# Shaping a minibinder against a bacterial nucleotidyl transferase domain

The target is a bacterial polymerase nucleotidyl transferase domain-containing protein: MHRETLRRMLREHGVRNPRLFGSVARGVDHEGSDVDLLVDLPDGMSLFGVLRLQEDLESVLGVAVDLVPEAGLRDSVRRDVQRDLIPL

The starting design is a 68-residue minibinder: MIEEEIAFLREEVAEAERQYPRSMRKIRRLYVDPDKPITLESLANYRRAFFGDPEIAEAILALAEAEQ

Here is the predicted structure of the unmutated complex.
């Protein structure tokens, strides 16, 4: 797991409070599984800012990284995501 | 003002879907039903999540509720 590289790139882009969820957080991931991160975005990052950062992270890490802002999540999704969070 | 923000968000989402279709399908599942057209509610959720201005997102949501 490339946690230190991921933390550094997120911090450099102002992305805060990254928390793992999904298959990686539950310990049931396969090689090549997406890395799902619940995050707090800086003001003004925009949808394209997130998408570009995800592309850059995948290029560096060799696996897909999904950056999921916690704001705006539907309540049912928020509850499901919050069950298994592991701070990055 | 609100109408201008709605138009901006629709344009941003449409362009994101063209450039990042796989990522946008994943993102939509977290905020709205991925198999339906973008609604005002979905635009409010996107505004809240990605642009950080909850007052505008709440105004869009209030408009969506009035239209339903």
């Amino acid at each position: 797991m490339h946690r230190e590289t991921l933390r550094r790139m997120l911090r450099e882009h102002g992305v805060r409070n990254p928390r793992l969820f999904g298959s990686v957080a539950r310990g049931v991931d396969h090689e090549g599984s997406d890395v799902d991160l619940l995050v707090d975005l800086p003001d003004g990052m925009s949808l394209f800012g997130v998408l570009r950062l995800q592309e850059d992270l995948e290029s560096v890490l060799g696996v897909a990284v999904d950056l999921v802002p916690e704001a705006g999540l539907r309540d049912s999704v928020r509850r499901d995501v919050q069950r298994d969070l592991i701070p990055l | 003002m609100i109408e201008e923000e709605i138009a901006f968000l629709r344009e941003e989402v449409a362009e994101a879907e063209r450039q990042y279709p796989r990522s946008m399908r994943k993102i939509r599942r977290l905020y709205v039903d991925p198999d339906k057209p973008i609604t005002l509610e979905s635009l409010a959720n996107y505004r809240r999540a990605f642009f950080g201005d909850p007052e505008i997102a709440e105004a869009i949501l209030a408009l969506a509720e009035a239209e339903q």

The site centres on a hydrophobic target helix carrying Leu47, Phe48, Val50 and Leu51, preceded by a loop through Gly44, Met45 and Ser46. Nearby, a target strand presents Asp66, Val68 and Pro69, then leads into a loop from Ala71 to Arg74. The binder covers this surface with three helices and their adjoining loops.

All structures and outcomes here are computed rather than measured, and binding changes reflect how a structure prediction model judges each interface.

## The acidic edge and the hydrophobic helix

The first mutant, K26R, leaves predicted affinity about the same. In the binder's second helix, Lys26 forms salt bridges with target Asp34 and Asp66, whereas arginine pairs only with Asp66. The bridge to Asp34 therefore seems dispensable. The starting design remains the best design so far.

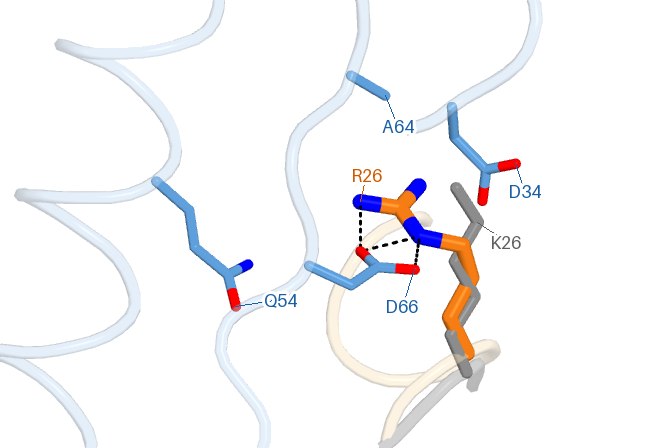
K26R is shown with the old side chain in gray, the new one in orange, and target Asp34, Gln54, Ala64 and Asp66 in blue. The close-ups each come from a single predicted structure, whose polar contacts are dashed; the text goes by what most predictions agree on, which may be fewer bonds.

Combining E15F with F51L gives a predicted loss. Binder position 15 rests against target Phe48 with either side chain. Leu51 keeps the old contact with target Ser46, reaches Gly44 and makes a backbone hydrogen bond with Met45, while binder Phe50 loses its backbone bond to Ser46. Neither substitution can be blamed alone, and the pair is dropped.

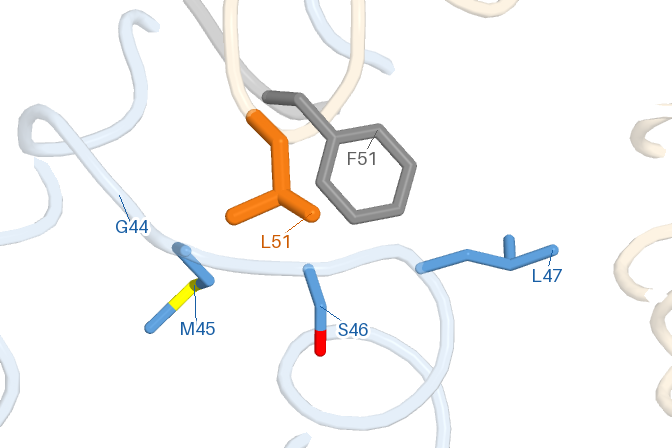
F51L is shown beside target Gly44, Met45, Ser46 and Leu47.

The mutant with Y20L and F50W is predicted to bind far worse, and the model cannot place it reliably. Originally, binder Tyr20 lies against target Phe48 and Leu51 and hydrogen-bonds to Glu55, while binder Phe50 nestles among target Leu47, Val50 and Pro69. Leucine lacks tyrosine's ring and hydroxyl, and tryptophan may be too bulky, so either could be responsible.

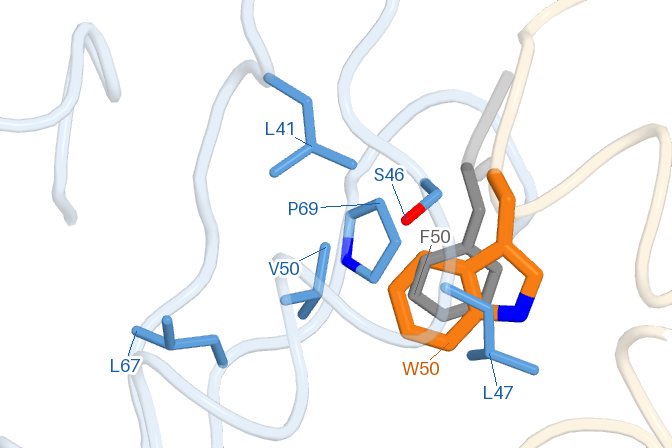
F50W is shown among target Leu41, Leu47, Val50 and Pro69.

## Around target Pro69 and Phe48

Y31K brings a large predicted loss, again with no dependable binding arrangement. Binder Tyr31 hydrogen-bonds to the backbone of target Pro69 and lies against Gly72 and Leu73. A flexible, charged lysine is probably a poor replacement for a flat ring on this loop.

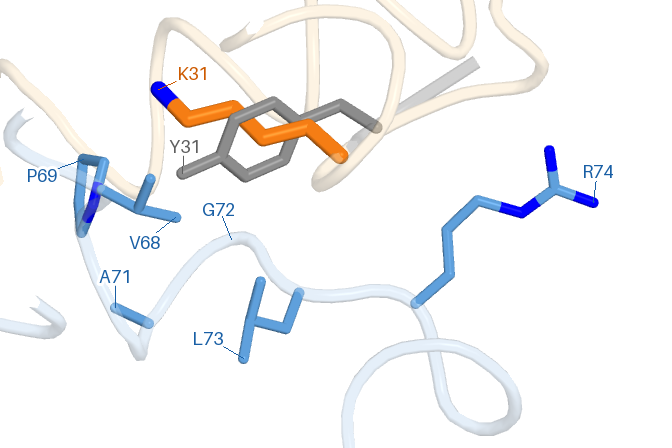
Y31K is shown with target Pro69, Gly72, Leu73 and Arg74.

With E15D, predicted affinity is essentially unchanged. The shorter acid still touches target Phe48, and binder Asn45 picks up a contact with target Gly72. The length of the acid seems to matter little, and Glu15 stays.

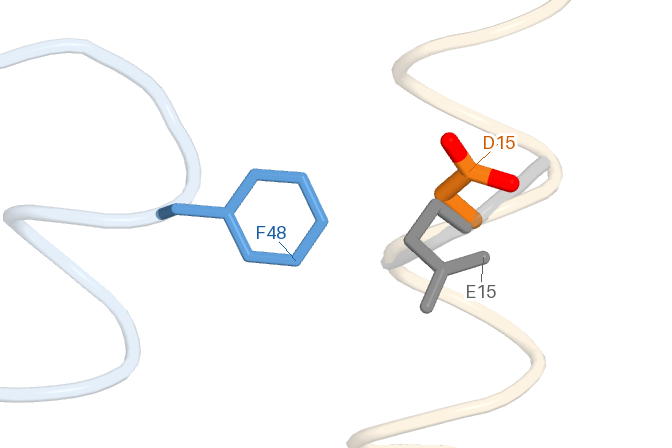
E15D is shown next to target Phe48.

The Y31S mutant underperforms in silico. Serine only grazes target Gly72 and Arg74, and tyrosine's hydrogen bond to Pro69 is gone. Binder Arg29 and Phe50 also lose their backbone bonds to target Arg74 and Ser46, respectively. A hydroxyl alone apparently cannot replace the reach and surface of tyrosine, so the starting design still leads.

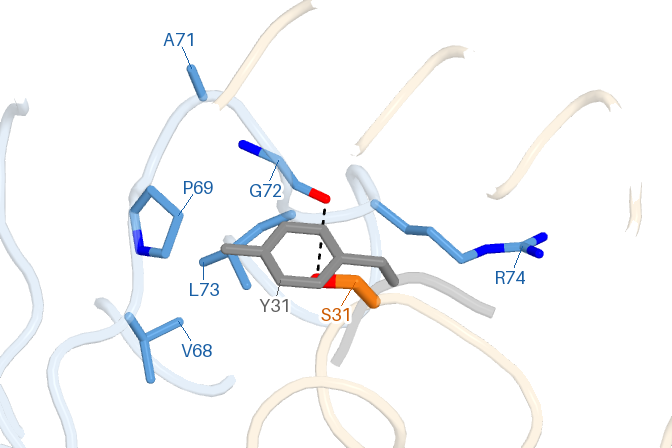
Y31S is shown against the target stretch from Val68 to Arg74.

## The Met45 loop and its neighbouring helix

Together, V13I and F51H produce a predicted gain and become part of the best design so far. Binder Val13 only brushes target Leu47, and Ile13 has no consistent target contact. His51 keeps the contact with target Ser46 and adds a backbone hydrogen bond with Met45. Next door, binder Phe50 trades its backbone bond to target Ser46 for packing against Leu41 and Ser46.

It is tempting to credit the Met45 bond, but the losing Leu51 mutant makes it too, and isoleucine might help within the binder's own fold. The gain belongs to the pair.

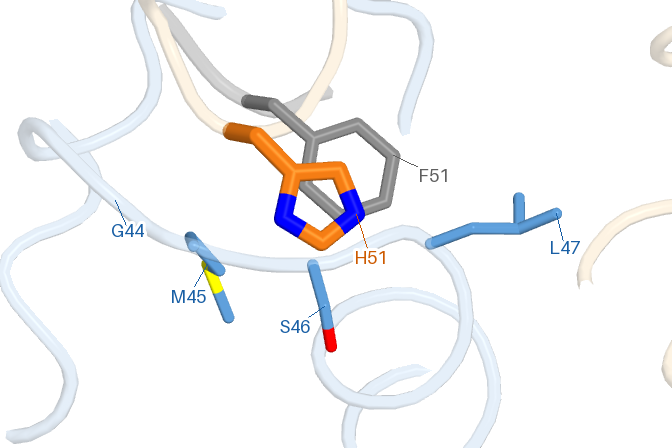
F51H is shown beside target Gly44, Met45, Ser46 and Leu47.

Adding E15F alone to this design makes predicted affinity fall. Glutamate and phenylalanine both touch target Phe48, and the contacts offer no explanation for the loss. The mutant is set aside.

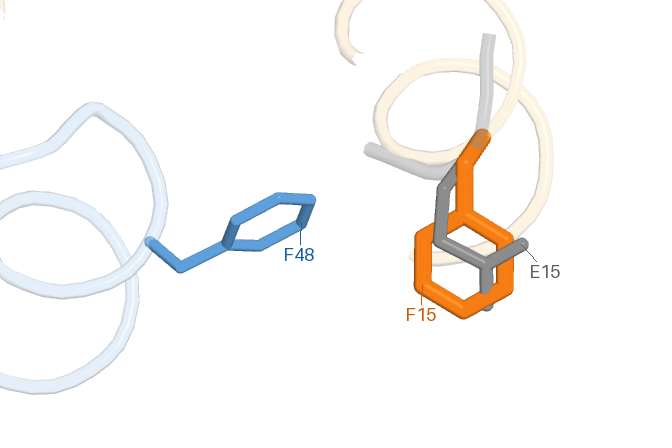
E15F is shown with target Phe48.

Y20I is far less likely to bind, by the model, which finds no convincing placement for it. The substitution removes the ring that meets target Phe48, Leu51 and Glu55, along with the hydroxyl that bonds to Glu55. As with the earlier leucine mutant, hydrophobicity alone seems insufficient here. Binder Tyr20 is retained.

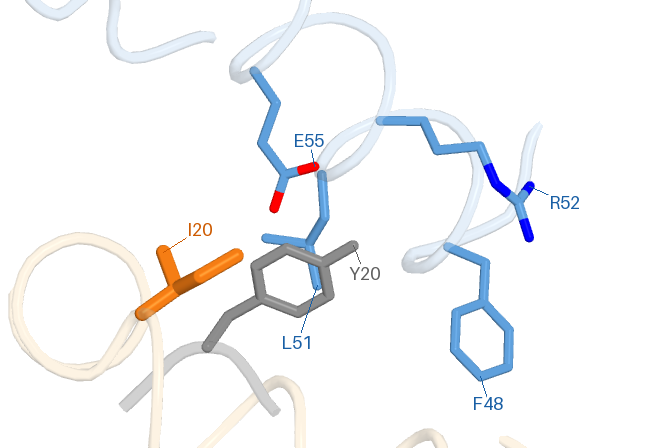
Y20I is shown with target Phe48, Leu51, Arg52 and Glu55.

## Target Arg74 and the binder's amino-terminal end

Predicted affinity rises with V32L, which is carried forward. Val32, in a binder loop, makes only glancing contact with target Arg74, whereas Leu32 forms a backbone hydrogen bond to it. Binder Ile27 also comes to rest on target Leu47. Leucine branches farther from the main chain than valine, which may let the loop settle into a better bonding geometry.

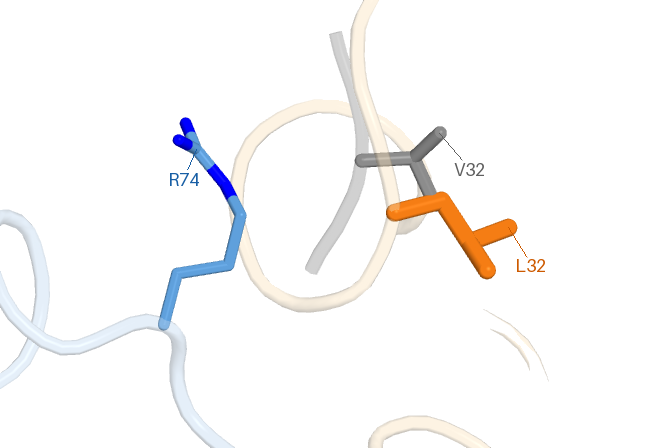
V32L is shown beside target Arg74.

E12N causes a large predicted loss and is discarded. Glu12, in the binder's first helix, lies against target Phe48, while the shorter asparagine only skims Leu47 and Phe48. Lost reach, lost charge and asparagine's weaker tendency to form helices could all contribute.

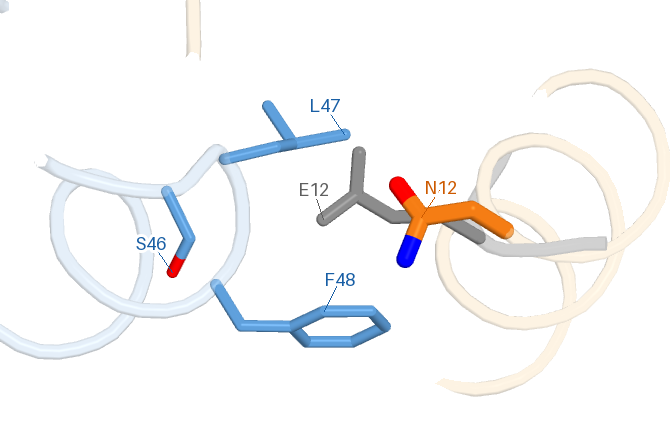
E12N is shown near target Ser46, Leu47 and Phe48.

The M1S mutant outperforms in silico and becomes the best design so far. Neither methionine nor serine makes lasting contact with the target, so the interface does not explain this gain.

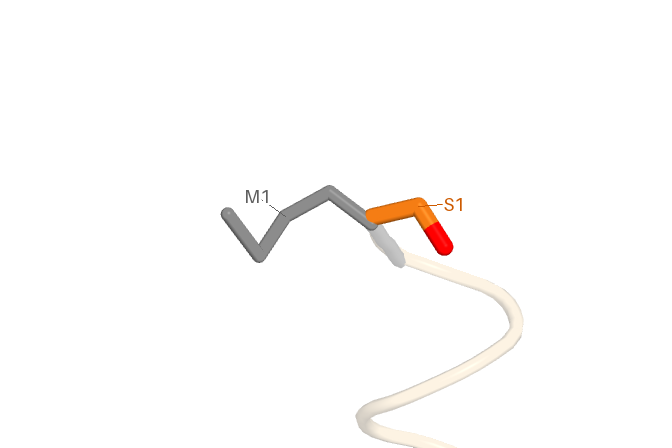
M1S is shown with no target residue close enough to draw.

On this background, E15F is predicted to bind better, and it is kept. Binder position 15 still meets target Phe48, and binder Ser23 now touches target Leu51. Meanwhile, binder Tyr20 lets go of target Glu55, and binder Met24 leaves target Leu47.

Pairing two aromatic rings is reasonable chemistry, yet the same substitution gives a predicted loss before V32L and M1S are present. Its value seems to depend on the rest of the binder. The result also suggests that Tyr20 matters more for its ring than for its hydrogen bond.

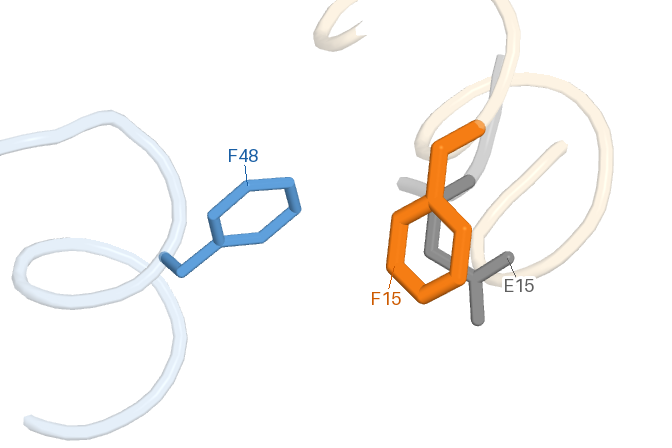
E15F is shown alongside target Phe48.

## Across the strand and back to Phe48

Pairing E12I with K26F makes predicted affinity fall sharply, and neither is kept. Binder Ile12 still touches target Phe48. Binder Phe26 lies against target Asp66 and Val68 but cannot make lysine's salt bridge to Asp66. Binder Ser23, Ile27 and Leu30 also lose contacts, although Met24 and Tyr46 gain them. Putting a nonpolar ring beside an acid is plausibly costly, but its effect cannot be separated from that of removing Glu12.

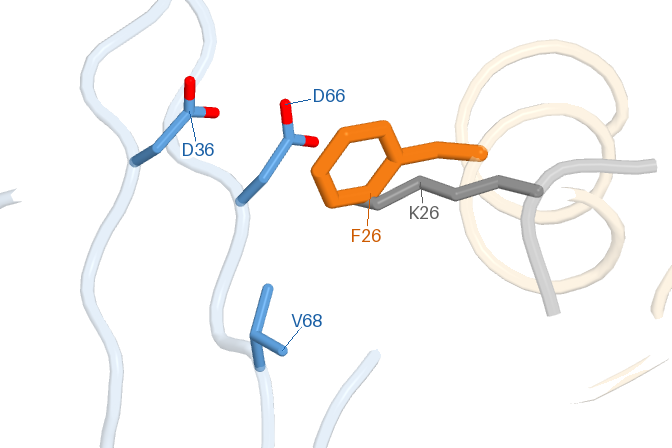
K26F is shown with target Asp36, Asp66 and Val68.

A49E is predicted to bind far worse than the best design so far. Ala49, in the binder's third helix, sits against target Pro69, and glutamate extends to Ala71 as well. Polar contacts appear elsewhere, with target Gln54 and Asp34, but binder Ser23, Ile27 and Leu30 part from target Leu51, Leu47 and Leu73. A larger, charged side chain in this nonpolar spot may shift how the binder sits, and alanine stays.

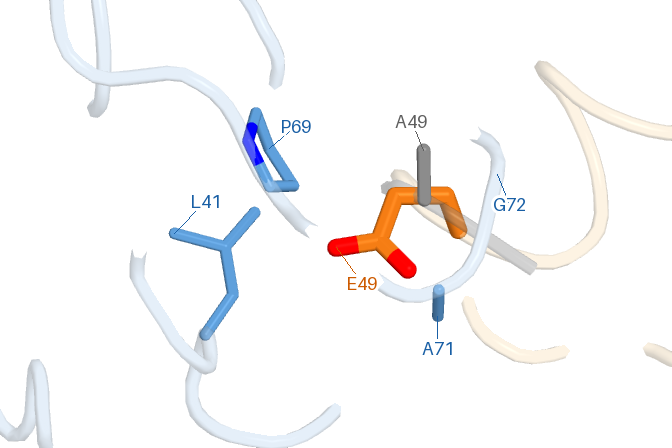
A49E is shown among target Leu41, Pro69, Ala71 and Gly72.

E12M underperforms in silico by a wide margin and is not kept. Like glutamate, methionine contacts target Phe48. Binder Ser23 loses target Leu51, while binder Met24 and Lys26 gain contacts with target Leu47 and Asp36. These shifts do not clearly explain the drop. Every replacement tried at position 12 removes a negative charge, so that charge may matter, although Glu12 shows no salt bridge to the target.

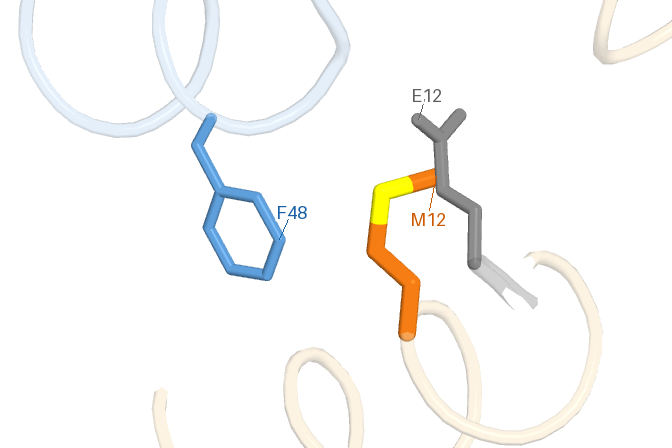
E12M is shown next to target Phe48.

## What this target wants from a binder

The best design overall carries M1S, V13I, E15F, V32L and F51H, and is predicted to bind far better than the start, with a confidently modelled interface: SIEEEIAFLREEIAFAERQYPRSMRKIRRLYLDPDKPITLESLANYRRAFHGDPEIAEAILALAEAEQ

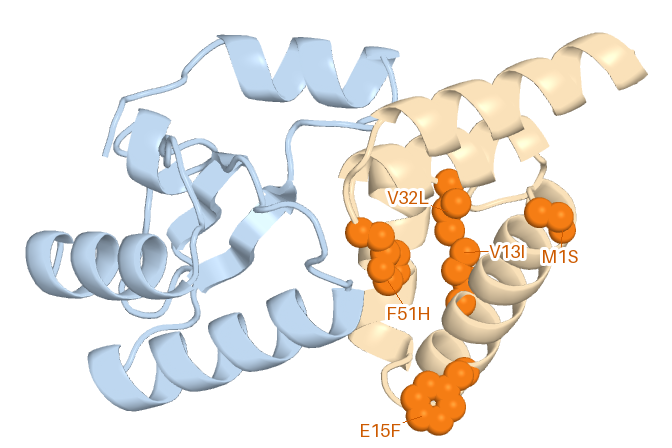
The whole final complex is shown with the target in pale blue, the binder in pale orange, and side chains that differ from the start as orange spheres.

The predictions favor aromatic anchors on the binder: Tyr20 against target Phe48 and Leu51, Tyr31 along the target's Pro69 to Leu73 stretch, and Phe50 among target Leu41, Leu47, Val50 and Pro69. Around them, they favor glutamate at binder position 12, a small alanine at 49, and a positive charge at 26 facing target Asp66. Binder Phe15 helps only in the background containing Leu32 and Ser1.

The favored design also holds both target loops through backbone hydrogen bonds. Binder Arg29, Leu30 and Leu32 engage target Arg74, while binder His51, tested only alongside Ile13, engages target Gly44 and Met45.

The predictions argue against trading either anchor tyrosine for a nonaromatic residue, replacing Glu12, or putting a long acidic side chain at binder position 49. Tryptophan at 50 and phenylalanine at 26 are also suspect, though each appears only in a double mutant.